The target is a bacterial UPF0033 domain-containing protein, and the sequence shown may be just one domain of it. The binder is a nanobody (VHH).

Target sequence: MSSDRIVDARGLSCPQPVLMTRRALEESGDLPLTVLVSTVTSRENVIRFGTSKGLKVSFEETPEGDFRVTFSR

Starting nanobody: EVQLVESGGGVVQPGGSLRLSCAASGFTFSDYLMSWVRQAPGKGPEWVSSIDTDGNFTLYADSVKGRFTISRDNSKNTLYLQMNSLRPEDTALYYCARDKGPSSEEFFDYSSQGTLVTVSS

The target's site is mostly helical, covering residues from P15 to E27 and from N45 to K53, along with C14 in a loop. Both chains are numbered sequentially, without an antibody numbering scheme. All structures and binding effects here are computed, not measured. Each round mutates the binder and compares it with the running best, which is initially the starting nanobody.

Round 1. Suppose we introduce L59H and P102K. What happens to binding?

Result: Predicted binding decreases sharply. Binder L59, beside CDR2, rests against target C14, P15, V18 and N45, while P102 in CDR3 lies on target R23. The variant cannot be placed reliably. A polar ring on a largely nonpolar patch could hurt, as could lysine beside arginine, but the effects cannot be separated.

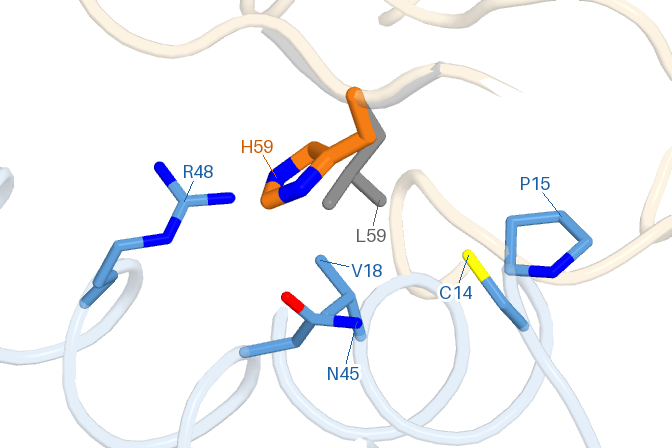
L59H is overlaid on the earlier pose, with the old side chain gray, the new one orange and target C14, P15, V18, N45 and R48 blue. Each close-up shows one of several predicted models, with close polar atoms joined by dashes; some don't hold up in repeat predictions, and the text doesn't count them.

Round 2. Do T58W and L59S damage the interface?

Result: Yes, predicted binding suffers badly. Binder T58 makes a backbone hydrogen bond to target R48, and its fate is unknown because no dependable pose emerges. Serine is probably too small and polar to replace leucine's packing, though the bulky tryptophan may also contribute.

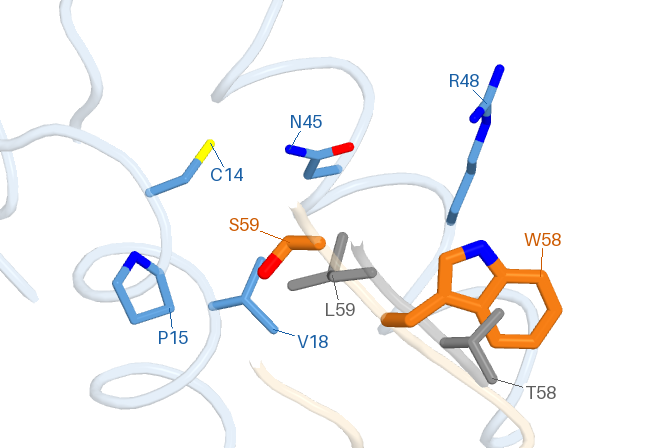
L59S and T58W appear with target C14, P15, V18, N45 and R48.

Round 3. Does F107S favour or disfavour binding?

Result: It is predicted to do neither, and the running best stays. Binder F107 in CDR3 covers target P15, Q16 and L19. Serine instead hydrogen-bonds to Q16, and it joins binder S104 and E106 in making backbone hydrogen bonds to target R23. These polar contacts may offset the lost packing.

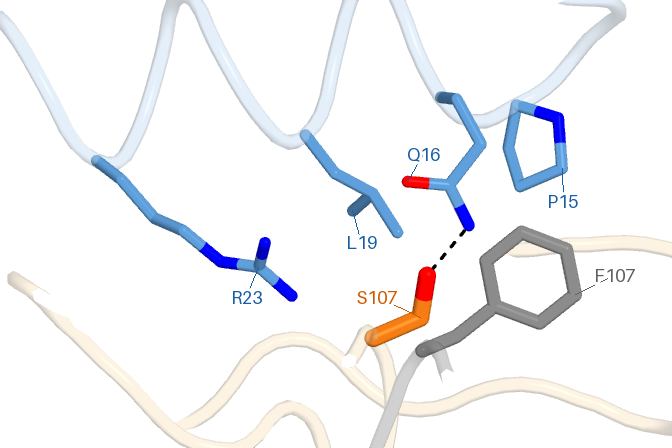
F107S is shown with target P15, Q16, L19 and R23.

Round 4. How does the F57Y variant compare with the running best in affinity?

Result: Its predicted affinity falls far short. Binder F57 in CDR2 nestles among target V18, R48, F49 and S52, whereas the variant has no trustworthy placement. Tyrosine adds only a hydroxyl, which suggests that this pocket lacks either room or a hydrogen-bond partner for it.

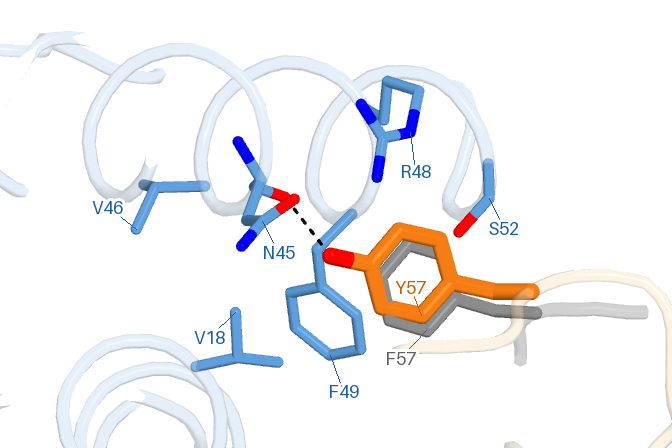
F57Y appears among target V18, R48, F49 and S52.

Round 5. If F57L and K100F go in together, what happens to binding?

Result: Computed binding drops steeply. The binder gives up its ring at 57 and gains one at 100, where lysine only grazes target R23. A less well filled pocket at 57 is plausible, but the new contacts are uncertain and either mutation could be responsible.

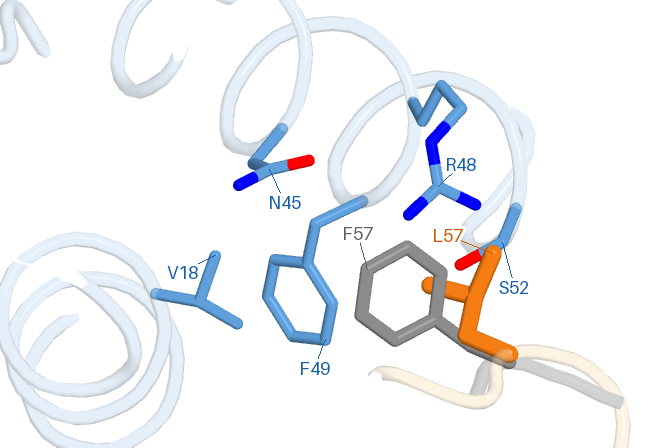
F57L is overlaid on the earlier pose beside target V18, R48, F49 and S52.

Round 6. Do T53D and F107W harm the interface?

Result: No, they are predicted to benefit binding, and both are carried into the new running best. Binder T53 in CDR2 hardly reaches target R22, while D53 forms salt bridges with target R22 and K53. W107 keeps phenylalanine's contact with target Q16 and L19, leaves P15, and extends to M20 and R23, with a backbone hydrogen bond to R23. Binder P102 also gains contact with target E27. Charge pairing and a broader ring could each help.

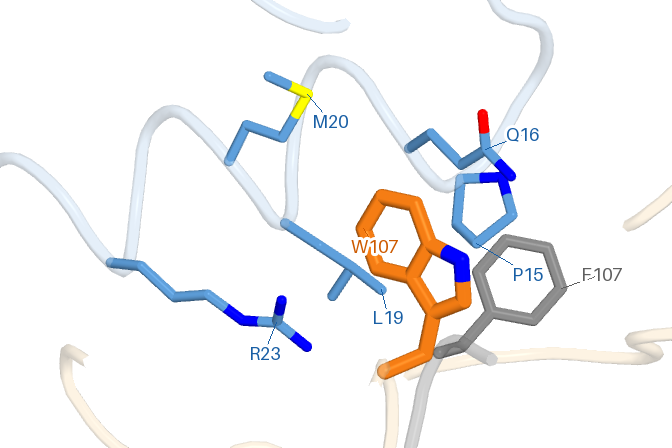
F107W is shown with target P15, Q16, L19, M20 and R23.

Round 7. Is D52M favourable or unfavourable for binding?

Result: It disfavours predicted binding. In the running best, binder D52 forms salt bridges with target R22 and K53. Methionine replaces them with packing against R22 and F49. Binder D53 also loses its bridge to K53, and binder L33 and L59 lose contact with target R22 and C14, respectively. Nonpolar contact seems a poor substitute for charge here.

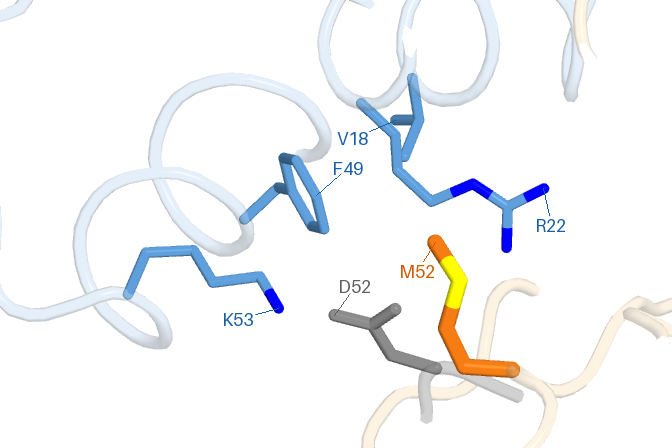
D52M appears with target V18, R22, F49 and K53.

Round 8. How does F57L alone compare with the running best?

Result: It falls far short in modelled affinity. Leucine still meets target R48 and F49 but no longer V18 or S52. Binder L59 also loses target C14 and P15, and binder D53 loses target K53. The flat phenyl ring probably fills the pocket in a way that also seats its neighbours.

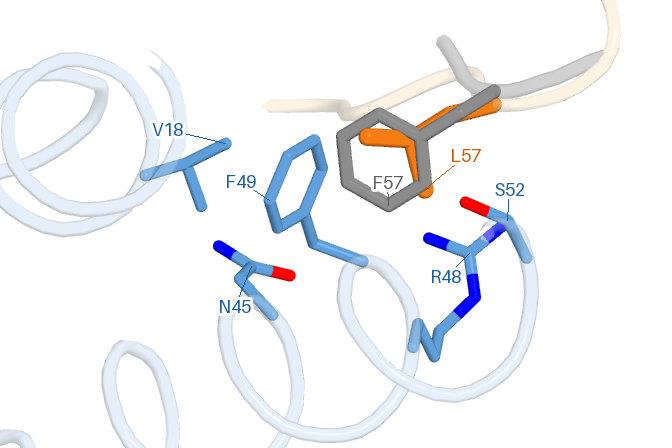
F57L is shown among target V18, R48, F49 and S52.

Round 9. Suppose we introduce D52G and T58Y. How does binding respond?

Result: Predicted binding decreases greatly. Glycine loses the salt bridges to target R22 and K53 and makes no lasting contact, while Y58 keeps the backbone hydrogen bond to target R48. Binder W107 trades packing on target M20 and R23 for P15. The missing charge is a likely cause, although tyrosine may share the cost.

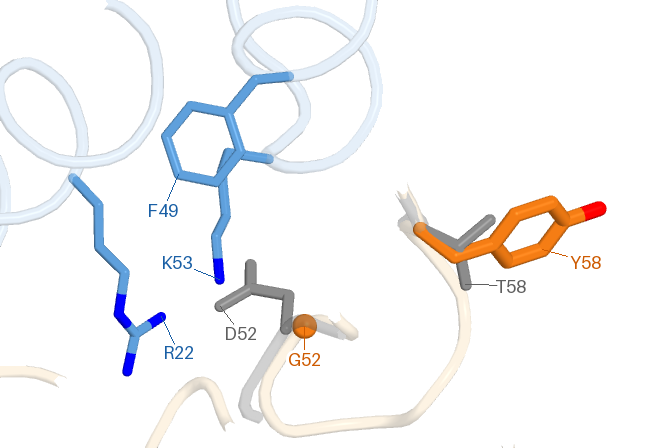
D52G and T58Y appear with target R22, F49 and K53.

Round 10. Do L59H and S104W damage the interface?

Result: Yes, binding is expected to suffer severely. Binder S104 only brushes target R23, while L59 sits on the patch around target P15 and V18. No reliable pose shows what replaces these contacts. Histidine at 59 is shared with round 1, which casts suspicion on it without isolating it.

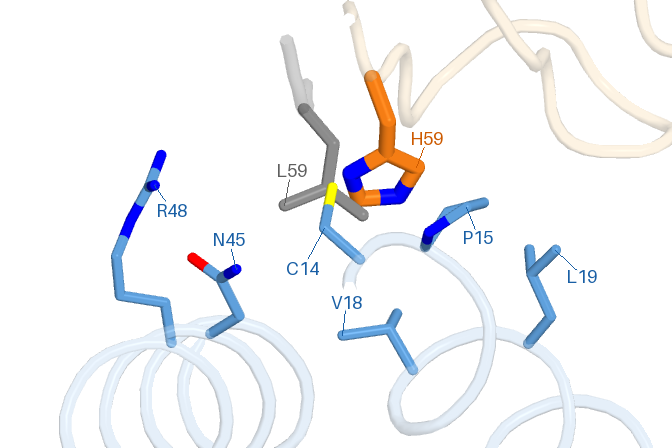
L59H is shown with target C14, P15, V18 and N45.

Round 11. Do D31P and L59A favour or disfavour binding?

Result: They disfavour computed binding. Proline at 31 in CDR1 preserves a backbone hydrogen bond to target R22. Alanine gives up leucine's packing and merely skims target N45 and R48. Binder F57 and P102 also lose target S52 and E27, respectively. The contacts point to the shortened side chain at 59 as the likelier cause.

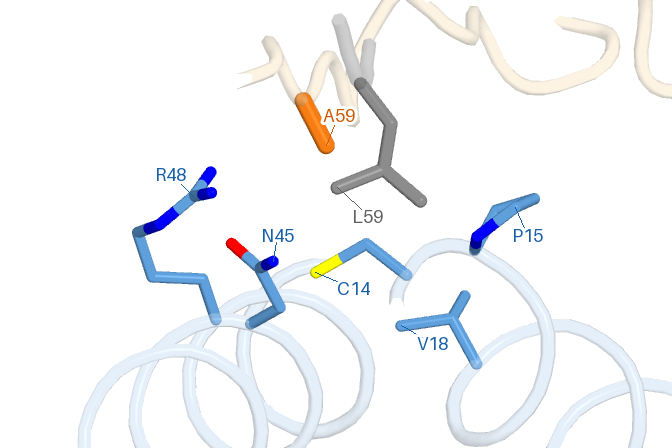
L59A appears with target C14, P15, V18, N45 and R48.

Round 12. How does a variant with D52Y and W107L compare with the running best?

Result: Its predicted affinity is far lower. The mutations remove both the acid that pairs with target R22 and K53 and the ring that spans target Q16, L19, M20 and R23. Either loss could matter, and the modelled complex is too uncertain to say more.

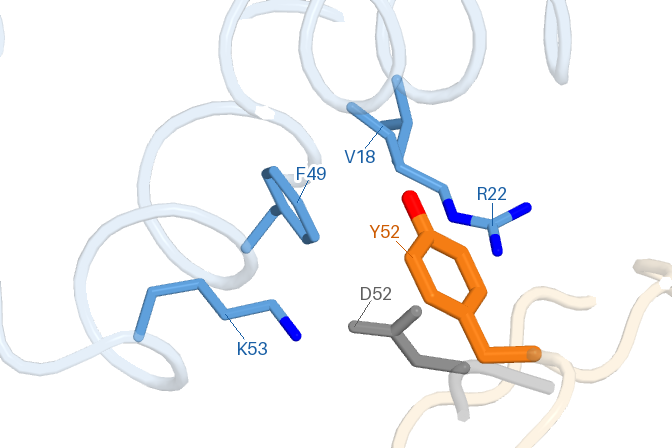
D52Y is shown with target V18, R22, F49 and K53.

Round 13. What happens to binding with D52I and D99K?

Result: Modelled binding decreases sharply. Binder D52 pairs with target R22 and K53, and D99 in CDR3 pairs with target R22 and R23. The variant has no convincing pose, but neutralising one acid and reversing the other plausibly turns attraction into repulsion.

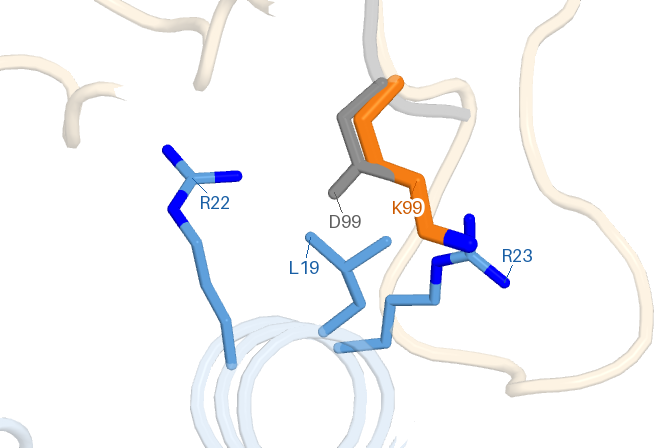
D99K is overlaid on the earlier pose near target L19, R22 and R23.

Round 14. Does D53S harm the interface?

Result: No, predicted binding holds, and the running best keeps D53. Serine loses the salt bridges to target R22 and K53, while binder S103 gains a backbone hydrogen bond to target R23. The acid at 53 thus looks dispensable, which hints that F107W matters more in round 6.

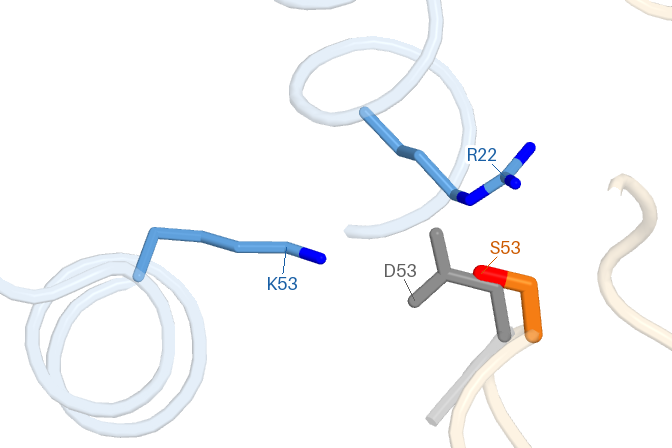
D53S appears with target R22 and K53.

Round 15. Does L33E favour or disfavour binding?

Result: It strongly disfavours predicted binding. Binder L33 in CDR1 leans on target L19 and R22, and the variant cannot be positioned with confidence. Despite the nearby arginine, glutamate may be costly to bury against L19, or may be repelled by target E26.

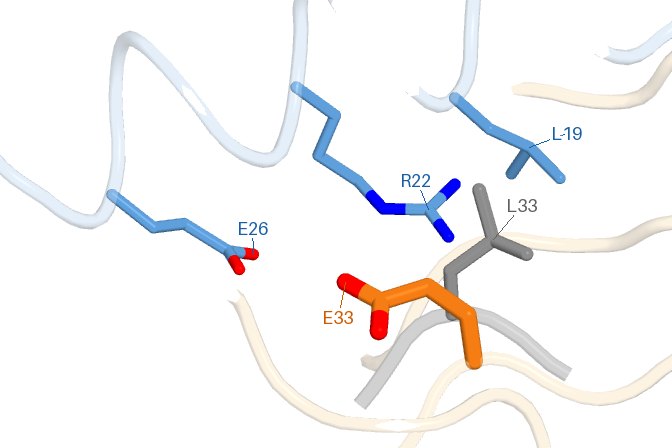
L33E is shown with target L19, R22 and E26.

Round 16. How does the K100A variant compare with the running best?

Result: It is predicted to outperform it and becomes the new running best. Lysine and alanine both scarcely touch target R23, and the only new feature is an ordinarily unfavourable approach of binder D99 to target E26. The contacts do not explain the gain, though removing a positive charge near a basic surface may help.

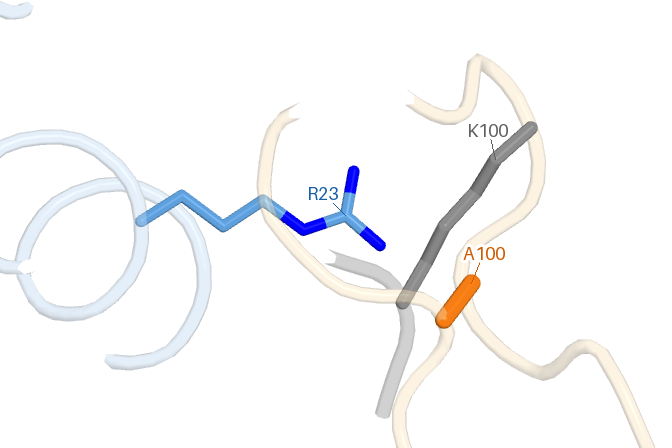
K100A appears beside target R23.

Round 17. Suppose we introduce Y32D and D52Y. What happens to binding?

Result: Computed binding falls steeply. Binder position 32 stays at the fringe of target R22. Y52 lies against target R22 and F49 in place of the salt bridges. Binder F108 gains contact with target L19, but binder P102 loses target E26 and binder S104 loses its backbone hydrogen bond to R23. This fits a need for charge at 52, though Y32D is not tested separately.

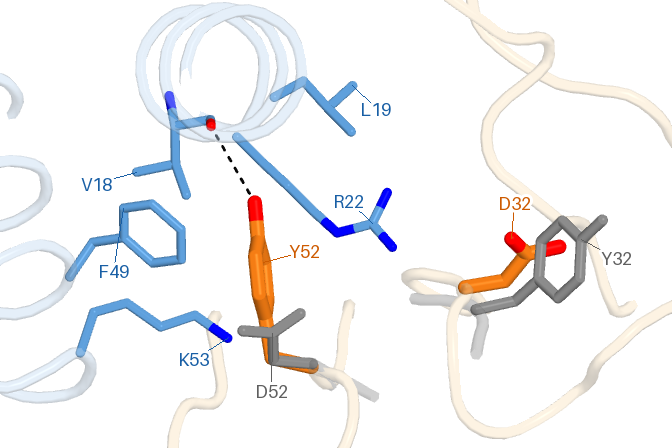
D52Y and Y32D are shown with target V18, L19, R22, F49 and K53.

Round 18. Do L33F and P102S damage the interface?

Result: Yes, predicted binding suffers. F33 adds target V18 and F49 to leucine's contacts, but binder D52 and D53 lose their salt bridges to target R22. Serine gives up proline's packing along target R23, E26 and E27, keeping only a faint touch on R23. The larger ring may disturb R22, the missing proline may loosen CDR3, or both.

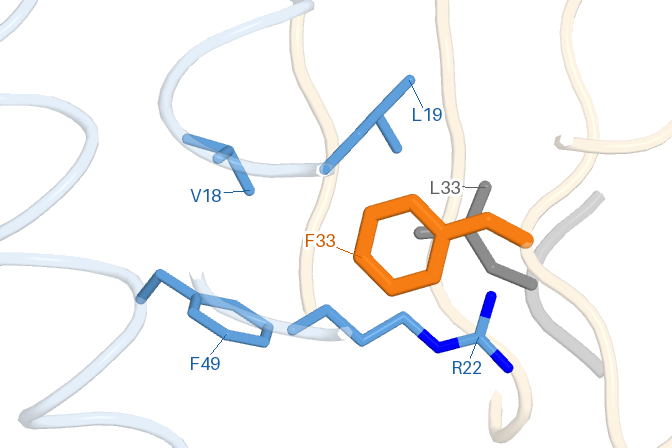
L33F appears with target V18, L19, R22 and F49.

The overall best is the round 16 design, carrying T53D, K100A and F107W. It is predicted to bind far better than the starting nanobody, with moderate confidence in the modelled interface.

Final nanobody: EVQLVESGGGVVQPGGSLRLSCAASGFTFSDYLMSWVRQAPGKGPEWVSSIDDDGNFTLYADSVKGRFTISRDNSKNTLYLQMNSLRPEDTALYYCARDAGPSSEEWFDYSSQGTLVTVSS

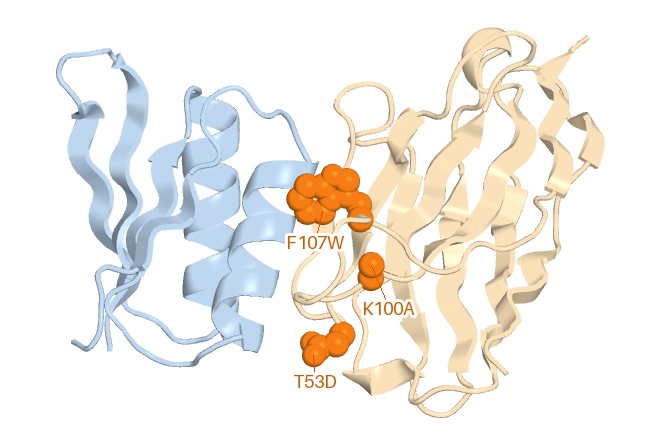
The final complex shows the target in pale blue and the binder in pale orange, with side chains that differ from the start as orange spheres.

Against this target, the predictions favour closely fitted nonpolar side chains alongside well-placed acids. Binder position 57 does best with phenylalanine against target V18, R48, F49 and S52. Leucine is preferred at 33 and 59, although every change at 59 comes with a second mutation. Tryptophan at 107 covers the helix around target L19 and M20 in the best design, yet serine matches phenylalanine there, so that position seems more adaptable. Binder W47, never varied, and P102 add packing, while T58 and CDR3 make backbone hydrogen bonds to target R48 and R23, respectively.

For the basic target residues R22, R23 and K53, the predictions favour aspartate at binder 52 and probably 99, either aspartate or serine at 53, and alanine over lysine at 100. They argue against tyrosine or leucine at 57, small or polar residues at 59, glutamate at 33, and trading the salt bridges at 52 for nonpolar bulk.